# Design review: a minibinder against a histidine kinase

The starting design was a 71-residue helical minibinder, and the target was a histidine kinase, possibly a single domain of it. All structures and binding outcomes here were computed, and none came from an experiment.

Target sequence: MARVLIVDDEFGIAELLDAVLSDDGHAVATAANGRQGLARVAADPPDLIFLDFMMPVMDGPAMLAALAGDPGTRGIPVVLMSSMPEETVRERAGGHAAFLRKPFRLKQVRDLVAALAPRDE

Starting design: MSLLEEFERYIREHPTPESIEFEREYNKITSPRHRSLMMKIILRIFGKGGINPEMLKWLIEILREMREEEQ

The binder's third helix lay along the target's helical stretch from Phe11 to Asp24, setting basic side chains against its acids. The fourth helix covered target Gly12, Ile13 and Leu16 and reached across to target Lys102 through Lys107, where a loop led into another helix. Each round made one or more swaps in the reference, meaning the best design up to that point.

## The third helix and the charged rim

Round 1 made the swap Ile41Ser, at a binder residue that rested on target Leu16. Relative to the starting design, the variant was predicted to bind worse, and it was dropped. Serine only grazed target Leu16 and Ala19, and the salt bridges from binder Lys40 to target Asp23 and from binder Arg44 to target Glu15 disappeared. Isoleucine probably both covered a hydrophobic spot and steadied the helix for its charged neighbours.

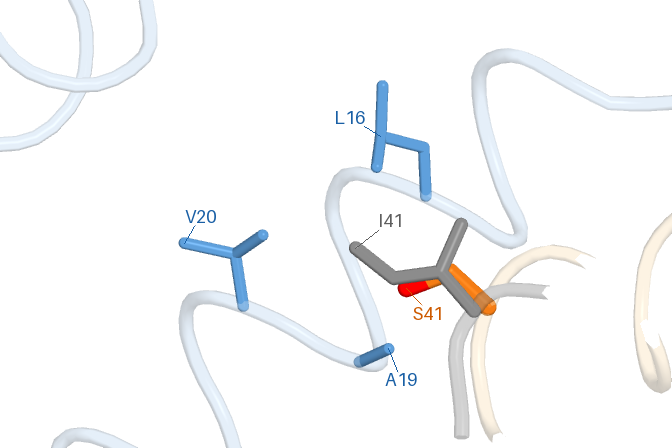
Ile41Ser beside target Leu16, Ala19 and Val20, with the old side chain in gray, the new one in orange and target residues in blue. Here and below, any dashes link polar atoms that lie close in one sampled model; the text goes by what most predictions agree on, which may be fewer bonds.

Round 2 paired Arg33Lys with Arg44Lys. Binder Arg33 had formed salt bridges with target Asp23 and Asp24 while sitting near the like charge of target Arg110, and binder Arg44 had bridged target Glu15 and Asp18. The computed verdict was that the pair made little difference, so the reference stood. Lys33 kept only a glancing contact with target Asp23, while Lys44 preserved the packing and the bridge to target Asp18. The lost bridges may have been worth little, or relief from repulsion may have offset them.

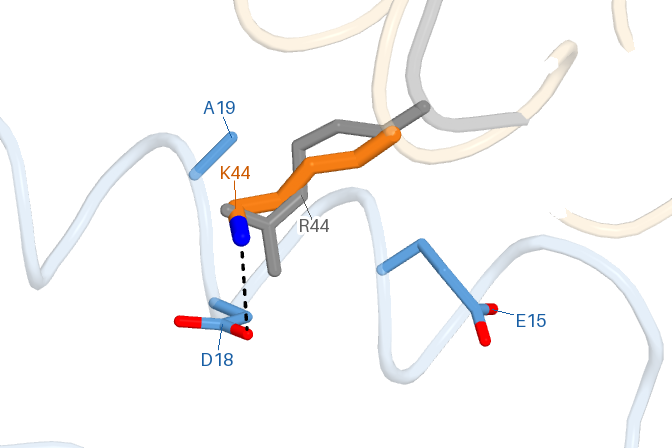
Arg44Lys beside target Glu15, Asp18 and Ala19.

Round 3 combined Leu37Asn, Lys40Ala, Lys48Met and Glu65Leu. Binder Leu37 had lain against target Val20 and Asp23, and the two lysines had paired with target Asp23 and Glu15, respectively. Binder Glu65 had hydrogen-bonded to the backbone of target Leu106 and Lys107. What these swaps produced was much weaker predicted binding, and they were discarded. The variant could not be placed reliably on the target. Removing several polar contacts at once was a plausible cause, though no single swap could be blamed.

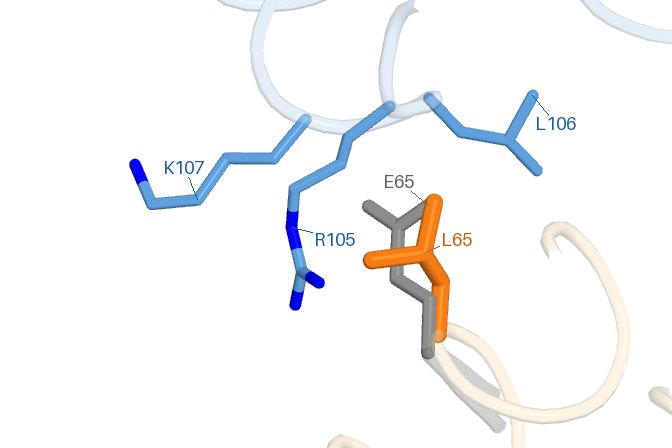
Glu65Leu, with the variant laid onto the earlier design's pose, near target Arg105, Leu106 and Lys107.

## The hydrophobic centre and the edge at target Phe11

Round 4 tried Trp58His. The binder's tryptophan had touched target Ile13, Lys102, Pro103 and Phe104, and had hydrogen-bonded to the backbone of that phenylalanine. Introducing histidine was predicted to raise binding, and the variant became the reference. His58 kept the hydrogen bond and sat against target Leu16, Pro103 and Phe104, while binder Met55 gained contact with target Ile13. The smaller ring apparently supplied the same polar link while leaving room for the methionine.

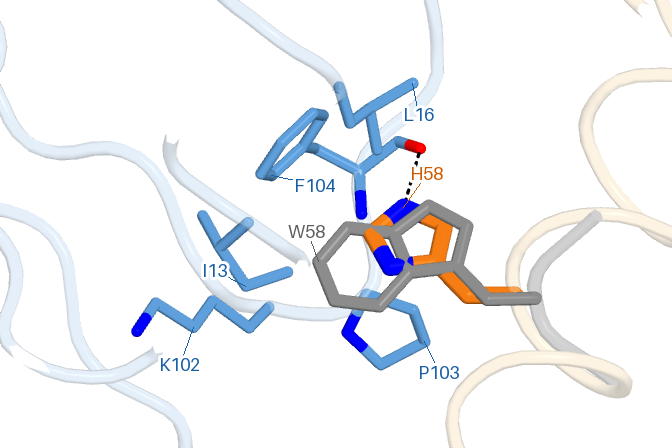
Trp58His among target Ile13, Leu16, Lys102, Pro103 and Phe104.

Round 5 combined Arg44Lys, Lys48Ala, Glu54Lys and Glu61Leu. Binder Arg44 had bridged target Glu15 and Asp18, and binder Lys48 had touched target Phe11 and paired with Glu15. Binder Glu54 had no steady partner, and binder Glu61 only brushed target Arg105. Relative to the reference, the variant was expected to bind better, and all four swaps were carried forward.

Lys44 held both bridges, whereas Ala48 gave up most of its predecessor's contact. Lys54 formed a salt bridge with target Glu10, and Leu61 settled against target Pro103 and Arg105. The charge reversal near an acid and the added nonpolar packing were plausible contributors, but neither was tested alone.

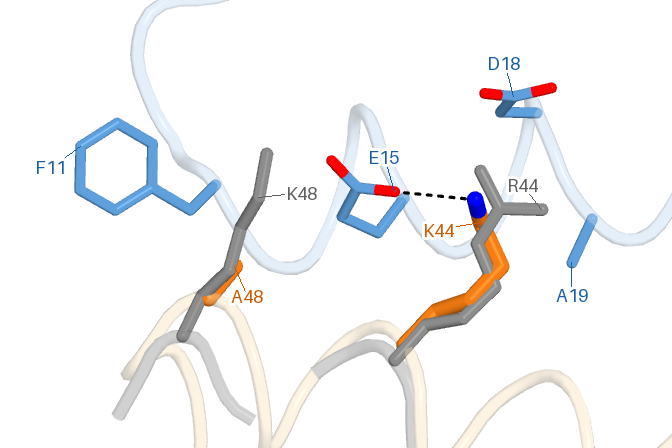
Arg44Lys and Lys48Ala beside target Phe11, Glu15, Asp18 and Ala19.

Round 6 made two swaps in binder loops, His14Asn and Gly50Ala. The histidine had no lasting contact with the target, and the glycine just reached target Gly12. The modelled effect was beneficial, and both swaps entered the reference. Binder Asn14 also found no steady partner, but Ala50 leaned on target Phe11. Binder Met55 regained its contact with target Ile13, which had lapsed in round 5. A methyl group against an aromatic ring offered the most direct explanation, although a contribution from Asn14 could not be excluded.

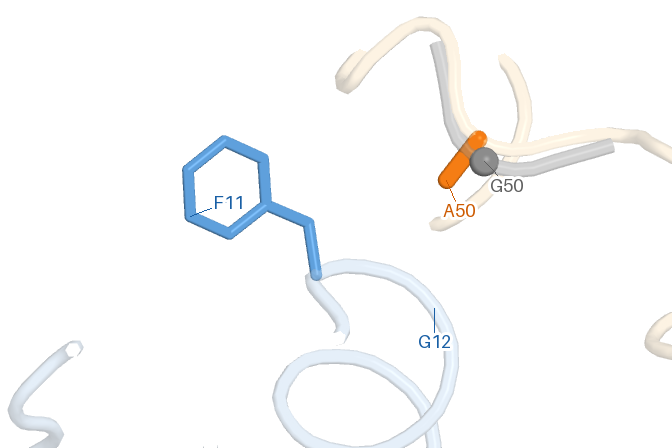
Gly50Ala next to target Phe11 and Gly12.

Round 7 tested Met55Gln, where the binder's methionine covered target Gly12, Ile13 and Leu16. The swap produced weaker predicted binding and was not kept. Glutamine instead met target Phe11 and hydrogen-bonded to its backbone. Binder Ala50 lost its contact with that residue, and binder Lys44 lost its bridge to target Glu15. The new hydrogen bond seemingly did not make up for uncovering the hydrophobic centre.

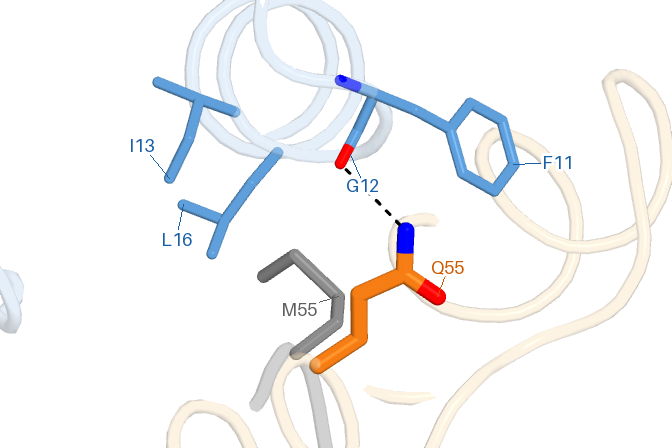
Met55Gln among target Phe11, Gly12, Ile13 and Leu16.

## Along the two contact helices

Round 8 brought together Lys44Glu, Ala48Gly, His58Gln and Glu65Leu. Binder Lys44 had paired with target Glu15 and Asp18, and binder Ala48 had touched that same glutamate. Binder His58 had bonded to the target backbone at Phe104, and binder Glu65 at Leu106 and Lys107. Introducing the set was predicted to lower binding sharply, so the reference was retained. No dependable pose emerged. Likely liabilities included an acid facing acids, a glycine loosening the helix, and a leucine side chain unable to hydrogen-bond.

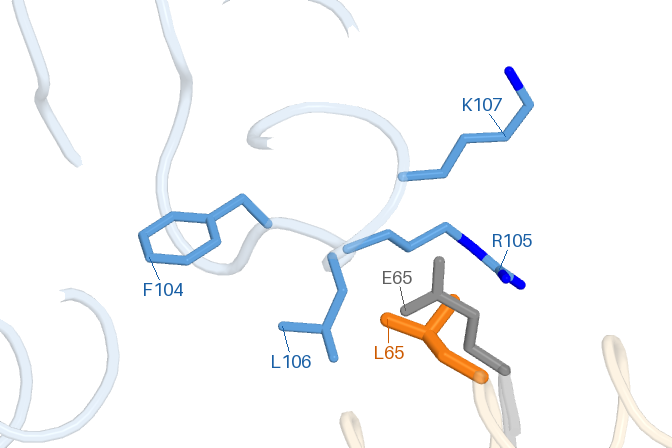
Glu65Leu, with the variant overlaid on the earlier design's pose, near target Phe104, Arg105, Leu106 and Lys107.

Round 9 combined Leu37Pro, Lys44Leu, Ala50Arg and Met55Leu. Binder Leu37 had touched target Asp23, the lysine had bridged target Glu15 and Asp18, the alanine had met target Phe11, and the methionine had covered target Gly12, Ile13 and Leu16. Against the reference, this variant was predicted to bind far worse, and it was set aside. Its placement was too uncertain for contacts to explain the result. Proline may have distorted the third helix, and leucine at position 44 could not have kept the salt bridges.

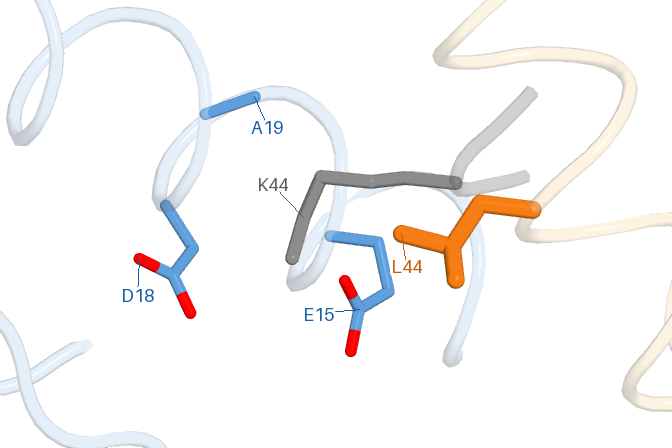
Lys44Leu beside target Glu15, Asp18 and Ala19.

Round 10 paired Ile41Leu with Ile45Ser. Binder Ile41 had rested on target Leu16 and Val20, and binder Ile45 on target Gly12. The computed verdict was strongly detrimental, and neither swap was kept. Leu41 held only target Leu16, Ser45 scarcely reached target Gly12, and binder Lys44 no longer lay against target Asp18 and Ala19. Because glycine has no side chain, close packing there probably needed bulk from the binder, although the altered shape at position 41 may also have mattered.

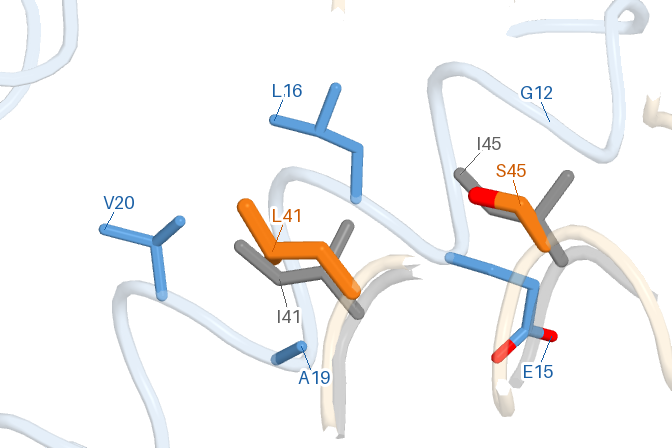
Ile41Leu and Ile45Ser with target Gly12, Glu15, Leu16, Ala19 and Val20.

## The fourth helix and its partners

Round 11 tried Ile62Glu, at a binder residue that contacted both target Leu16 and Leu106. What the swap produced was far weaker modelled binding, and isoleucine stayed. No trustworthy bound arrangement was found. The likely reason was the cost of stripping water from a charged group to bury it between two leucines.

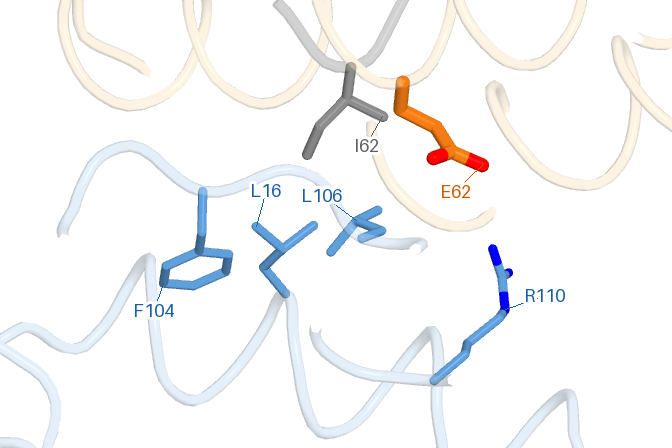
Ile62Glu among target Leu16, Phe104, Leu106 and Arg110.

Round 12 combined Leu37Phe, Leu61Gln, Glu65Arg and Glu68Ile. The binder's two leucines had touched target Asp23 and Pro103, respectively. Binder Glu65 had bonded to the backbone of target Leu106 and Lys107, and binder Glu68 had paired with target Arg105. Introducing these swaps was expected to reduce binding greatly, and the reference stood. The model could not settle on a pose. Exchanging two acids for an arginine and an isoleucine probably suited the basic patch at target Arg105 and Lys107 poorly, but the individual effects were not separable.

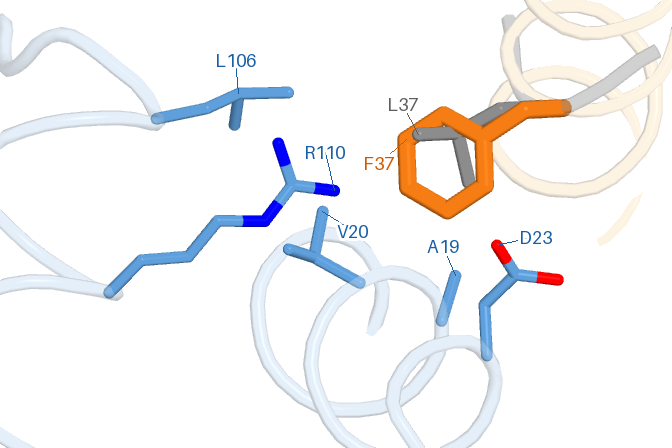
Leu37Phe, with the variant laid onto the earlier design's pose, near target Ala19, Val20, Asp23, Leu106 and Arg110.

Round 13 made His58Trp together with Arg67Lys. Binder His58 had sat against target Leu16, Pro103 and Phe104, while binder Arg67 had no steady target contact. Relative to the reference, the pair was predicted to bind worse and was dropped. Tryptophan kept the backbone hydrogen bond and added target Ile13 and Lys102, but binder Met55 lost its own contact with that isoleucine. Lys67 remained unengaged. Together with round 4, this suggested that the larger ring competed with the methionine, so touching more residues brought no advantage.

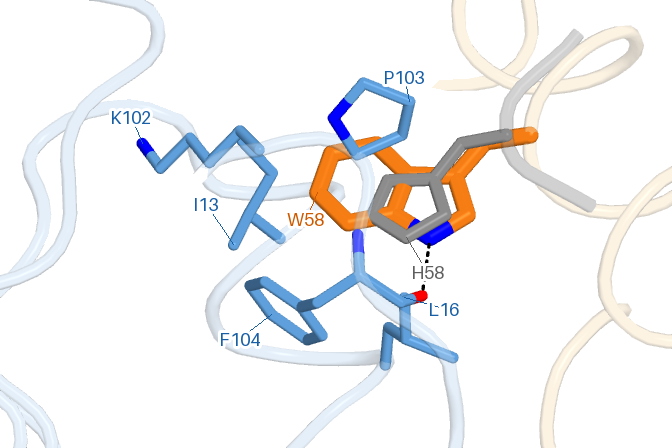
His58Trp among target Ile13, Leu16, Lys102, Pro103 and Phe104.

Round 14 tested Glu65Val alone. The binder's glutamate had lain against target Arg105 and Leu106 and hydrogen-bonded to the backbone of target Leu106 and Lys107. The prediction judged the swap highly detrimental, and glutamate was retained. Valine touched only target Arg105 and made neither hydrogen bond. The carboxylate had probably capped exposed backbone amides at the start of the target helix, which a nonpolar side chain cannot do. The same loss may have contributed in rounds 3, 8 and 12.

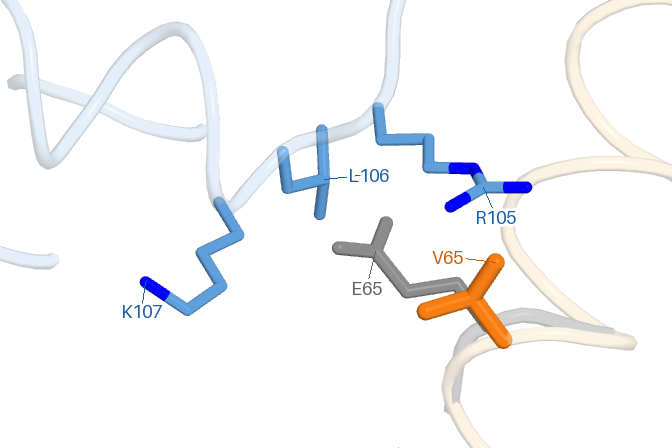
Glu65Val beside target Arg105, Leu106 and Lys107.

Round 15 paired Ile41Val with His58Met. Binder Ile41 had covered target Leu16 and Val20, and binder His58 had bonded to the backbone of target Phe104. The pair yielded weaker predicted binding and was not adopted. Valine no longer reached target Val20, which binder Leu37 picked up. Met58 touched target Ile13, Leu16, Pro103 and Phe104 but lacked the hydrogen bond. Either the shorter side chain or the missing bond could have accounted for the decline.

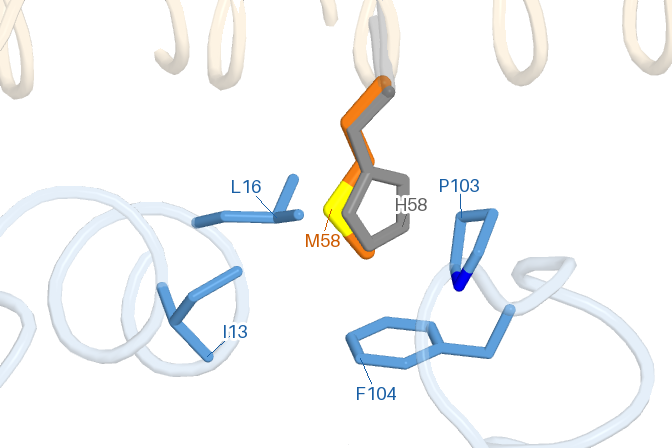
His58Met among target Ile13, Leu16, Pro103 and Phe104.

Round 16 tried Met55Asp, again replacing the binder's cover over target Gly12, Ile13 and Leu16. Introducing aspartate was predicted to lower binding, so methionine stayed. Asp55 merely skimmed target Gly12, and binder Ala50 lost contact with target Phe11. As with glutamine, a polar side chain appeared to be a poor match for this nonpolar surface.

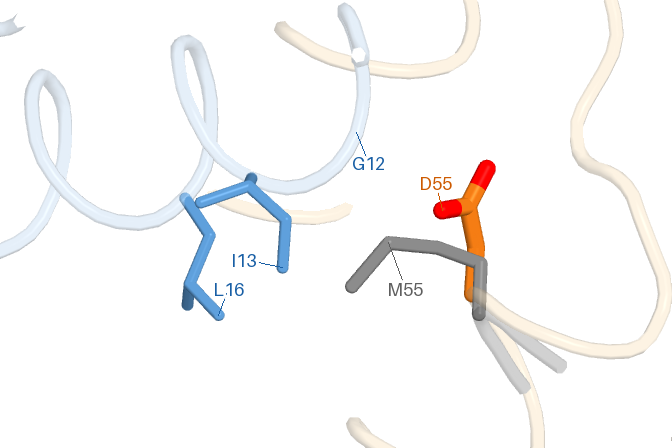
Met55Asp beside target Gly12, Ile13 and Leu16.

## The interface as a whole

The best design was the reference established in round 6, which was predicted to bind far better than the start and had a confidently modelled interface. It carried His14Asn, Arg44Lys, Lys48Ala, Gly50Ala, Glu54Lys, Trp58His and Glu61Leu.

Final design: MSLLEEFERYIRENPTPESIEFEREYNKITSPRHRSLMMKIILKIFGAGAINPKMLKHLILILREMREEEQ

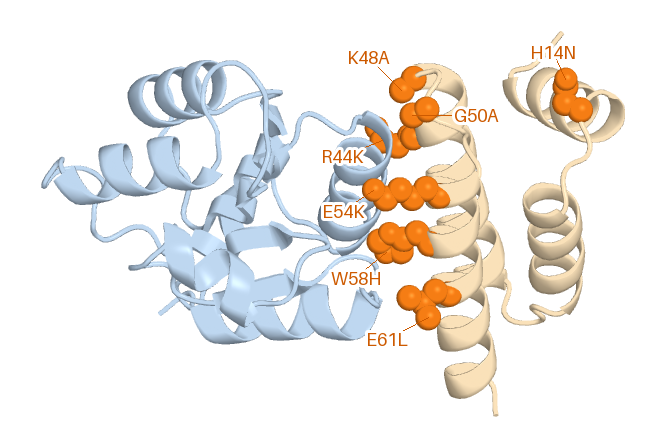
The whole final complex, with the target in pale blue, the binder in pale orange and the side chains that differ from the start as orange spheres.

The predictions favored a hydrophobic centre, with binder Ile41, Ile45, Met55 and Ile62 covering target Gly12, Ile13, Leu16, Val20 and Leu106. Beside it they favored side chains that hydrogen-bond to the target backbone: a compact histidine at binder position 58 for target Phe104, and a glutamate at position 65 for target Leu106 and Lys107. Single swaps supported the choices at positions 41, 55, 58, 62 and 65.

At the rim, where the evidence came only from combined swaps, the favored design matched charges. Binder Lys40 faced target Asp23, Lys44 faced target Glu15 and Asp18, Lys54 faced target Glu10, and Glu68 faced target Arg105. Binder Ala50 and Leu61 added nonpolar contact with target Phe11 and Pro103, while the salt bridges from binder positions 33 and 48 appeared dispensable.

The predictions argued most directly against polar or charged residues in the centre, tryptophan at position 58 and removal of Glu65. With less certainty, they also disfavored a proline in the third helix and loss of the positive charge at position 44.